# Designing a minibinder for a mycobacterial anti-sigma factor antagonist

The target is an anti-sigma factor antagonist from Mycobacterium.

Target sequence: MRTVAIGPGAGPSSTRPSSQPSDLHSGLRAVTECTGSAVVVHVGGDIDASNEVAWQRLVSKSAAIAIAPGPFVIDIRDLDFMGSCAYAVLAQESVRCRRRGVNMRLVSNQPIVARTIAACGLRRLIPLYATVETALAPPPSAH

Starting binder sequence: SKEKKIKKLIEKMQKSFESATERYEENLKELKEDDDEDDEDIKDLEFAYRLHLKFLIEDFEERLKEIQ

A model of the two together, with the target as the first chain:
């Protein structure tokens, strides 16, 4: 039998009250966690040109929750696809976060993500970590 | 139809360009209104915007090839 608990107009996976199908585009889902001044956003689904506005709004809204010194951690390990434009959105938000004293950190263990960030010249704006744990508590710098 | 798909693709691209530009202009206005304006922040924001436009064009070209 098909699952009847979920309709297109309801957000059945969420325990929060369902408001509208702005849970969102069918290709993008997110869960936000707060710990102290830090925010971690776990992102799933796909990010491409068709849902870029939703991506931008999610990133901006989630970043606004973080308080200096942050960090604002974006965990993309559960994404099936992340288009090139999605990185540019992150870069712009990183500048906005930096002005507030909040450091943006991206979490992925996929080599394509590291290569894309490097090829685009984005290492300074979008520091990349393999795990949420290291993104929340990066190893000490060598002196 | 191919033609209908292309028309929809063009419309989506135009909206994406407008959205990206509006967002950039809004962010730039905020940076310039700050008493603590930083040239590096302006340069980084412009860099990210130019990269965004480059990727939008590349995505459009790729999708157009898929239709044709």
């Amino acid at each position: 039998m098909r699952t009847v608990a979920i309709g297109p107009g309801a957000g059945p996976s969420s325990t929060r009250p369902s408001s509208q199908p702005s849970d969102l585009h069918s290709g993008l889902r997110a869960v936000t966690e707060c710990t102290g001044s830090a925010v971690v956003v776990h992102v799933g689904g796909d990010i491409d040109a068709s849902n870029e506005v939703a991506w931008q709004r999610l990133v901006s809204k989630s970043a606004a929750i973080a308080i200096a010194p942050g960090p604002f951690v974006i965990d993309i390990r559960d994404l099936d696809f992340m288009g090139s434009c999605a990185y540019a959105v992150l870069a712009q938000e990183s500048v906005r976060c930096r002005r507030r004293g909040v450091n943006m950190r991206l979490v992925s263990n996929q080599p394509i993500v590291a290569r894309t960030i490097a090829a685009c010249g984005l290492r300074r704006l979008i520091p990349l970590y393999a795990t949420v744990e290291t993104a929340l508590a990066p190893p000490p710098s060598a002196h | 139809s191919k033609e209908k798909k292309i028309k929809k693709l063009i419309e989506k691209m135009q909206k994406s360009f407008e959205s990206a530009t509006e967002r950039y202009e809004e962010n730039l206005k905020e940076l310039k209104e700050d008493d603590d304006e930083d040239d590096e922040d302006i340069k980084d924001l412009e860099f990210a915007y130019r990269l965004h436009l480059k990727f939008l064009i590349e995505d459009f070209e790729e999708r157009l090839k898929e239709i044709q």

All structures and outcomes here are computed predictions, and experiments might show different effects.

## The central helix contacts and their charged border

The first mutant combines S19D, Y24A and L51F, and scores far below its parent, the starting design. In the parent, S19 and Y24 only graze target V53 and Q92, while L51, in the binder's second helix, rests against target C120 and L122. The mutant cannot be placed reliably. Phenylalanine may be too bulky for that hydrophobic spot, but any of the substitutions could be responsible.

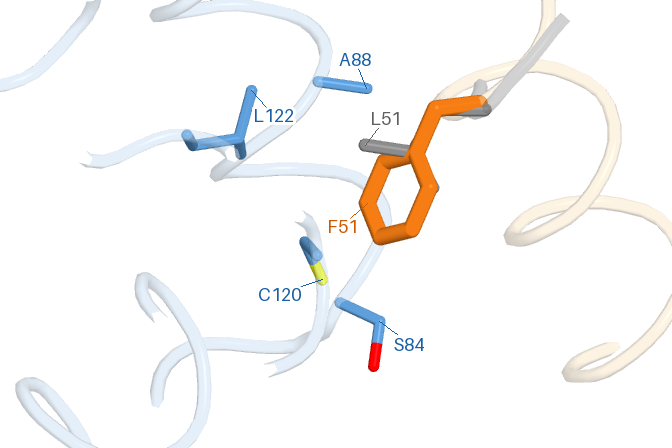
L51F overlaid on the parent's pose near target C120 and L122, with the old side chain gray, the new one orange and target residues blue. The close-ups each come from a single predicted structure, whose polar contacts are dashed; some don't hold up in repeat predictions, and the text doesn't count them.

With E37P and D44E, predicted binding is much weaker. Binder D44 forms salt bridges with target R98 and R124 and touches L125; the longer glutamate keeps only R98. Length may matter here as well as charge, although proline also stiffens the binder's loop, and binder D41 loses target V95.

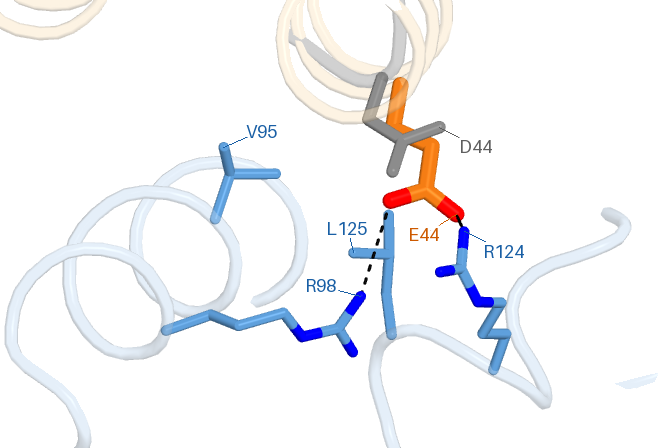
D44E beside target V95, R98, R124 and L125.

The N27E and A48Q mutant ranks far worse. In the parent, N27 hydrogen-bonds to target R96, and A48 sits against target A91 and Q92. No dependable complex emerges for the mutant. Alanine lets helices approach closely, so crowding by glutamine is a plausible cause.

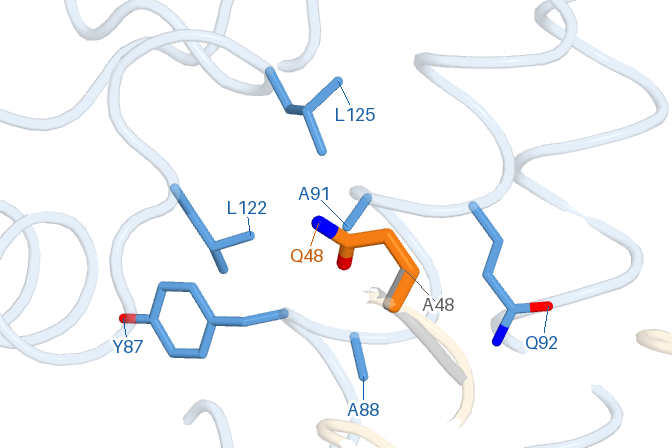
A48Q overlaid on the parent's pose near target A91, Q92 and L125.

## The target loop at A49 and the patch around C120

S16N with F17L scores above the parent. Binder S16, in the first helix, scarcely reaches target A49, whereas the longer asparagine hydrogen-bonds to its backbone. Binder K12 also engages target S50, though binder H52 loses target C85. Position 17 makes no lasting target contact either way, so N16 is the likelier contributor. This mutant becomes the parent.

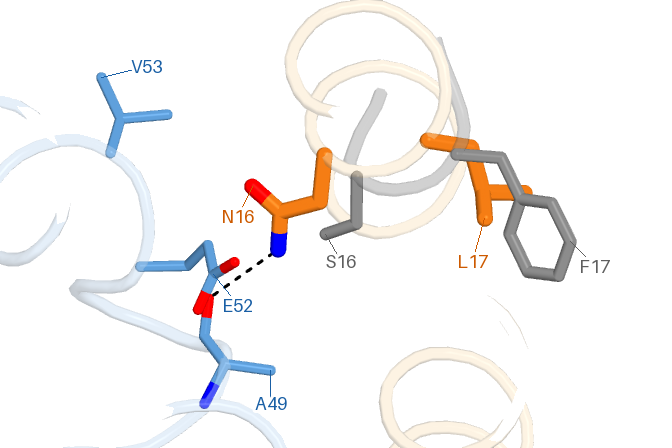
S16N and F17L with target A49, E52 and V53.

Predicted binding is weaker with F55Y and D59P. Tyrosine keeps the contacts of binder F55 with target S84, C85 and C120, but proline gives up the contact of D59 with target A49. The hydrogen bonds from binder K12 and N16 also disappear. Proline lacks the backbone NH that a helix needs, and the resulting distortion may unsettle this end of the interface.

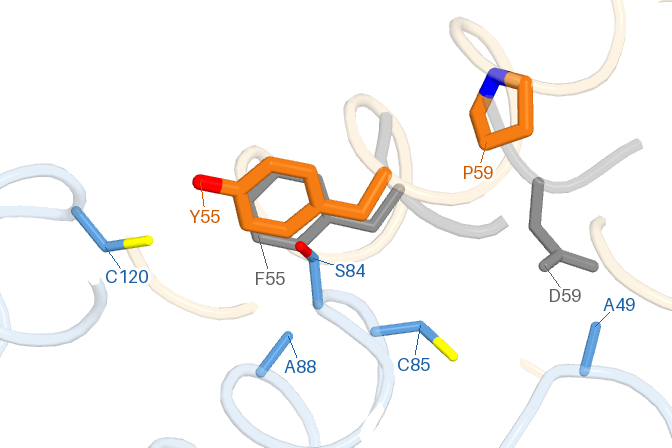
F55Y and D59P near target A49, S84, C85 and C120.

A mutant carrying L51H and D59I is far less likely to bind, by the model. Its position on the target is uncertain, so new contacts cannot be read. A polar ring may suit target C120 and L122 poorly, though the change beside target A49 could also contribute.

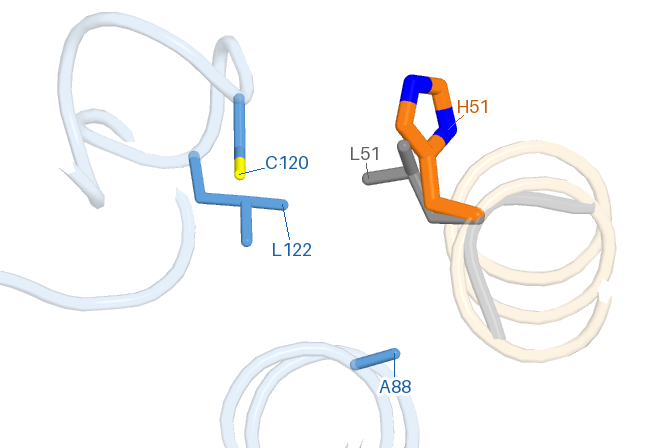
L51H overlaid on the parent's pose near target A88, C120 and L122.

Together, N16E, D38E and L51F rank far worse, with no reliable pose. Binder D38 lies in the loop without steady target contact, but the other substitutions alter working positions. Glutamate cannot donate a hydrogen bond to the target's A49 backbone as asparagine can, and phenylalanine again enlarges position 51.

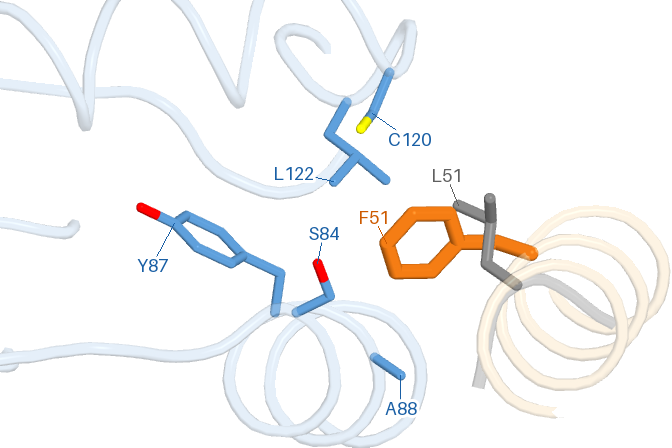
L51F with target S84, Y87, A88, C120 and L122.

L31D with L51I gives much weaker predicted binding and no trustworthy complex. In the parent, L31 lies along target R99 and bonds to it through the backbone; aspartate removes most of that nonpolar side chain. Isoleucine keeps position 51 hydrophobic but branches nearer the backbone. Leucine's particular shape may matter against target C120 and L122, although it is never replaced alone.

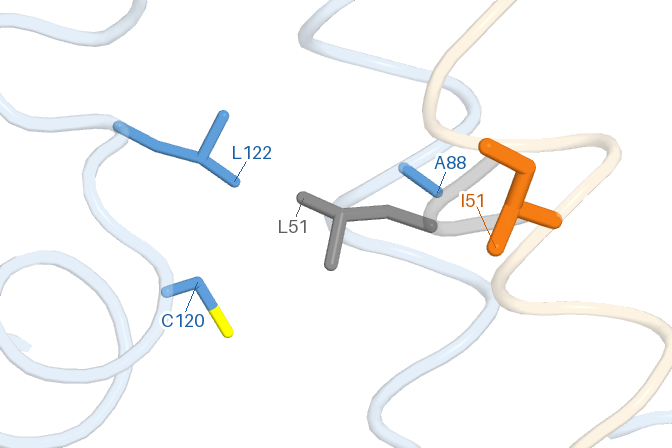
L51I overlaid on the parent's pose near target A88, C120 and L122.

## The first helix and its neighbors

The N27D and L31I mutant ranks better. Binder D27 turns a hydrogen bond with target R96 into a salt bridge, while I31 keeps a nonpolar contact with target R99 without the backbone bond. Binder L45 loses target Q92. Charge complementarity probably helps, though the effects are not separated. Both substitutions are carried forward.

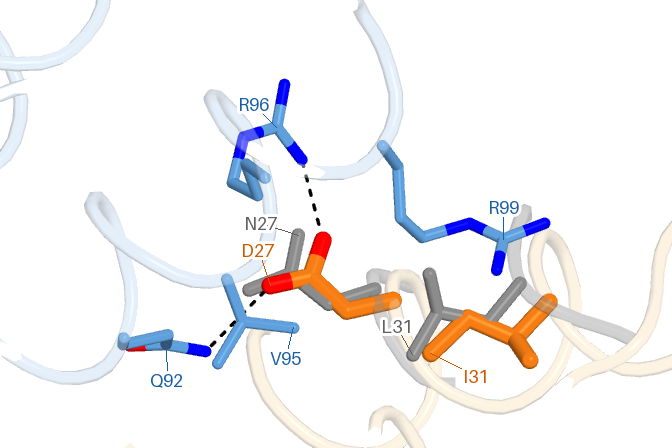
N27D and L31I with target Q92, V95, R96 and R99.

With K15Y, S19F and E37K, predicted binding is stronger. Binder K15 has no steady target contact and S19 only brushes target V53. Now both aromatic rings lie against V53, and F19 also reaches target Q56. Binder L45 regains target Q92 and binder F47 adds target G121, while loop residue K37 makes no lasting contact. Covering the valine is a likely source of the gain, and this mutant is the new parent.

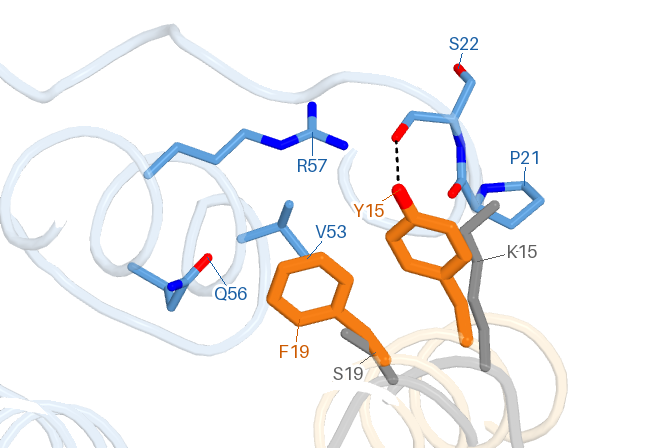
S19F and K15Y near target V53, Q56 and R57.

F19Y with A48E scores far below the parent, and the model finds no convincing placement. Tyrosine adds only a hydroxyl to the ring against target V53 and Q56. Glutamate puts bulk and charge where alanine meets target A91 and Q92, making it the stronger suspect.

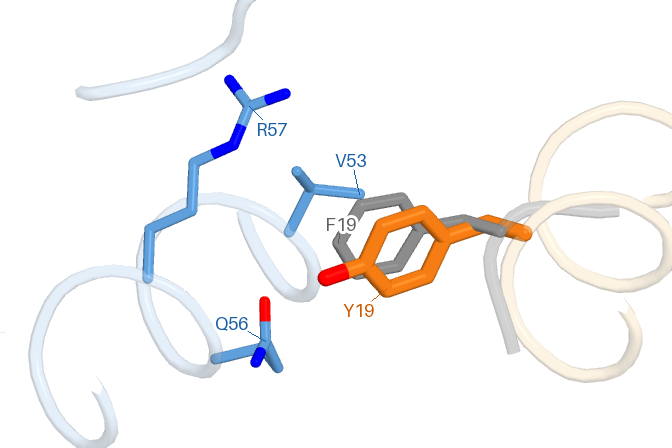
F19Y overlaid on the parent's pose near target V53, Q56 and R57.

The combination I31F, E40H and L45I ranks about level with the parent, which is retained. Binder positions 31, 40 and 45 lose their firm contacts with target R99, R124 and Q92, respectively, including the E40 salt bridge. New interactions may compensate: binder E26 pairs with target R96, and binder R23 adds hydrogen bonds to Q92 and R96.

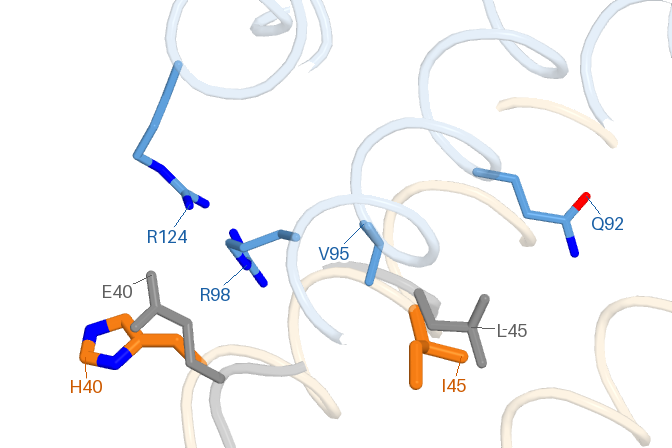
E40H and L45I near target Q92, V95, R98 and R124.

Predicted binding is essentially unchanged by E11A, K12Q and F19V, so the parent stays. Position 11 makes no steady contact. Binder Q12 keeps target A49 and S50 and bonds to the A49 backbone, while V19 keeps target V53 but loses Q56. With new hydrogen bonds from binder N16 to target E52 and binder R23 to target S60, a ring at 19 appears dispensable.

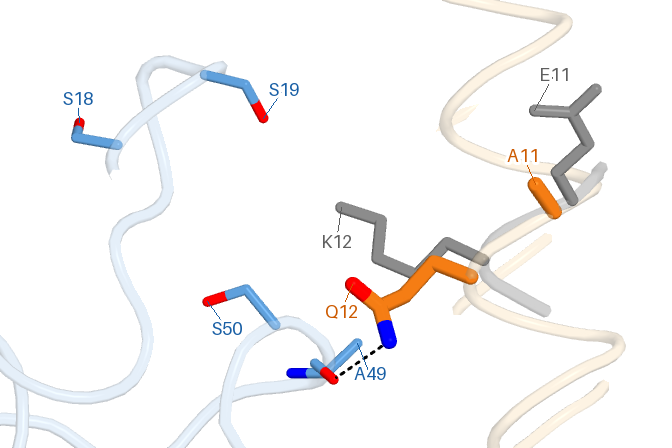
K12Q and E11A near target S18, S19, A49 and S50.

## The aromatic patch and the arginine-rich face

The K8S and F55Y mutant is much less likely to bind, by the model. Position 8 has no steady contact before or after, but the binder shifts and Y55 leaves target S84, C85 and C120. Hydrogen bonds from binder R23 and D27 to target Q92 are also lost. The hydroxyl may be unwelcome, although tyrosine kept its contacts in the earlier mutant, so it does not always force a shift.

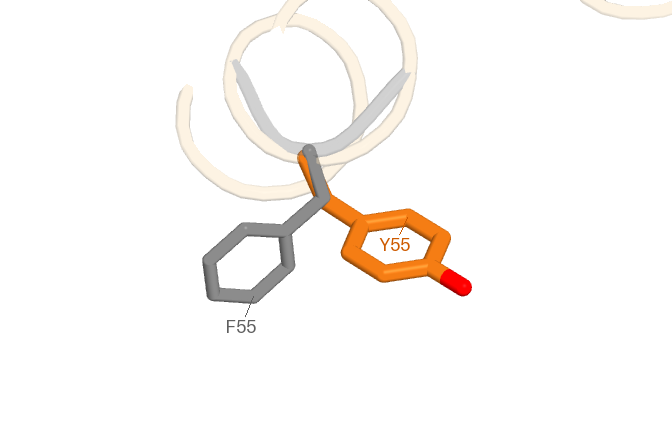
F55Y with the parent laid onto the mutant's pose, and no target residue near enough to draw.

R23A with I31D ranks far worse. Alanine removes a positive charge near target R96, but also sacrifices the contacts of binder R23 with target Q56 and Q92. Binder D31 gains a salt bridge with target R99, while binder D27 and L45 lose target Q92. Better charge matching apparently cannot make up for the lost packing and hydrogen bonds.

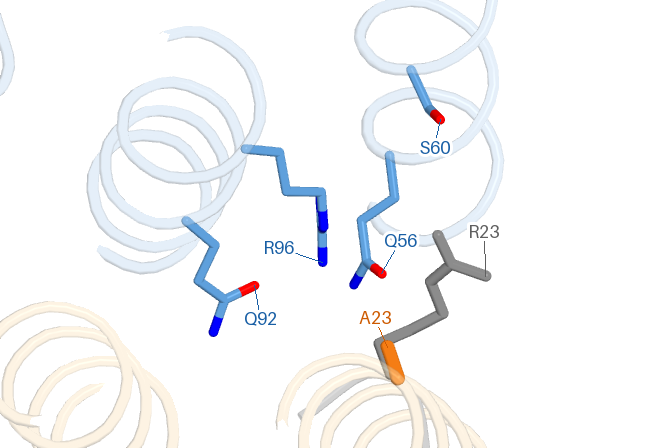
R23A with target Q56, S60, Q92 and R96.

N16Y and D44W make predicted binding weaker. Binder Y16 retains the backbone hydrogen bond to target A49 and adds contact with target V53. Binder W44 lies against target R124 and L125 but cannot form the salt bridges to R98 and R124. As with D44E, the result suggests that bridging both arginines is valuable.

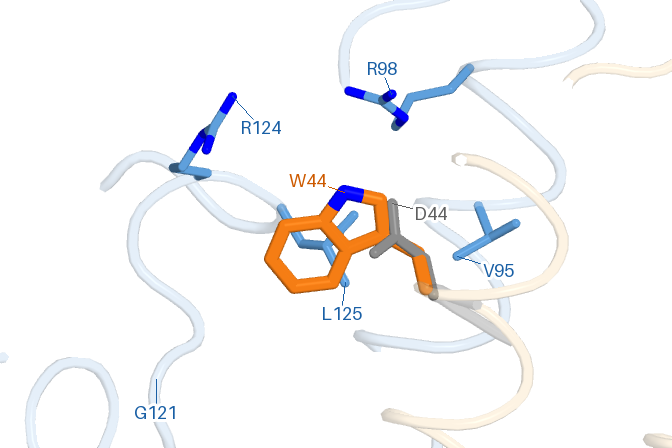
D44W near target R98, R124 and L125.

E11S with A48L scores below the parent. Position 11 again has no steady contact. Binder L48 keeps target A91 and Q92 and reaches L125, but binder R23 and D27 lose their hydrogen bonds to Q92. Even a nonpolar enlargement seems to disturb the neighbors, consistent with the glutamine and glutamate mutants.

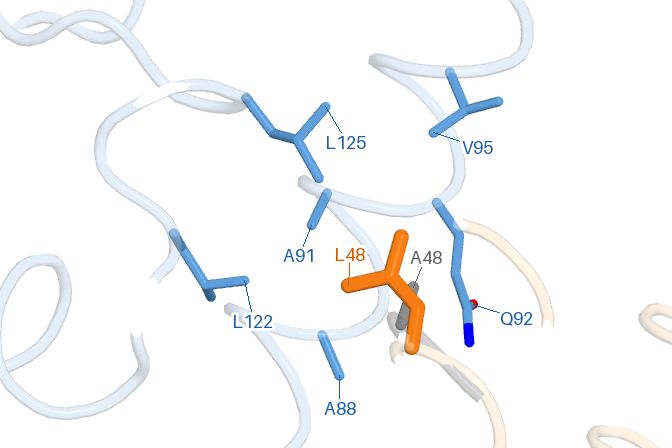
A48L among target A91, Q92, V95 and L125.

The K12I and F55W mutant scores about the same, and the parent is kept. Binder I12 holds target A49 but loses S50. Binder W55 keeps the phenylalanine's contacts and extends to target Y87 and A88, while binder L51 loses target C120 and binder L45 loses target Q92. A larger ring fits, but its gains may be offset by these losses.

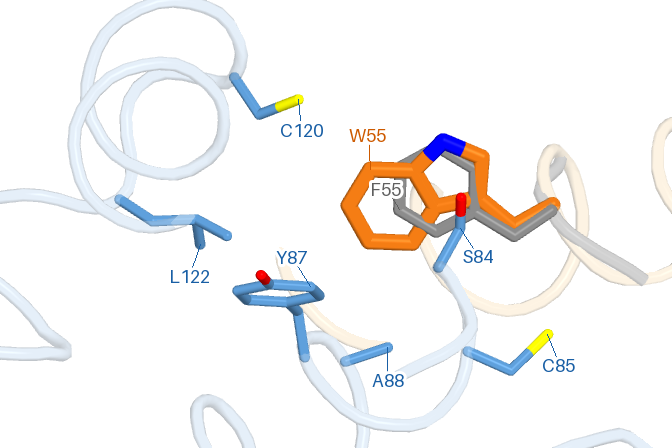
F55W with target S84, C85, Y87, A88 and C120.

## The whole interface

The best design carries K15Y, S16N, F17L, S19F, N27D, L31I and E37K. It ranks far better than the start, and its interface is predicted with confidence.

Final binder sequence: SKEKKIKKLIEKMQYNLEFATERYEEDLKEIKEDDDKDDEDIKDLEFAYRLHLKFLIEDFEERLKEIQ

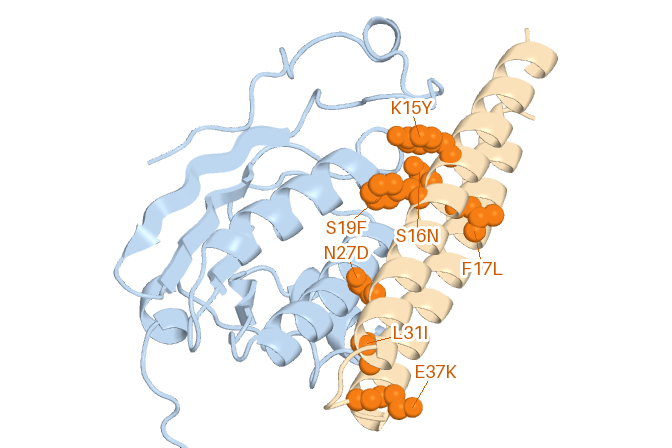
The final complex, with the target pale blue, the binder pale orange and the changed side chains as orange spheres.

Since substitutions are always combined, preferences at single positions remain inferences. On the binder's second helix, the predictions favor a small alanine at 48 against target A91 and Q92, leucine at 51 against target C120 and L122, and phenylalanine or tryptophan at 55 over target S84 and C85. Aspartate is preferred at 44, between target R98 and R124, with binder D34 and D41 pairing with target R99.

On the first helix, they favor asparagine at 16 for the target's A49 backbone and hydrophobic cover for target V53 from positions 15 and 19. Arginine at 23 spans target Q56 and Q92, aspartate at 27 meets target R96, and a nonpolar residue at 31 lies along target R99.

The predictions argue against enlarging A48, replacing L51 or D44, and trimming R23. They also disfavor aspartate at 31, tyrosine at 55 and proline within the second helix.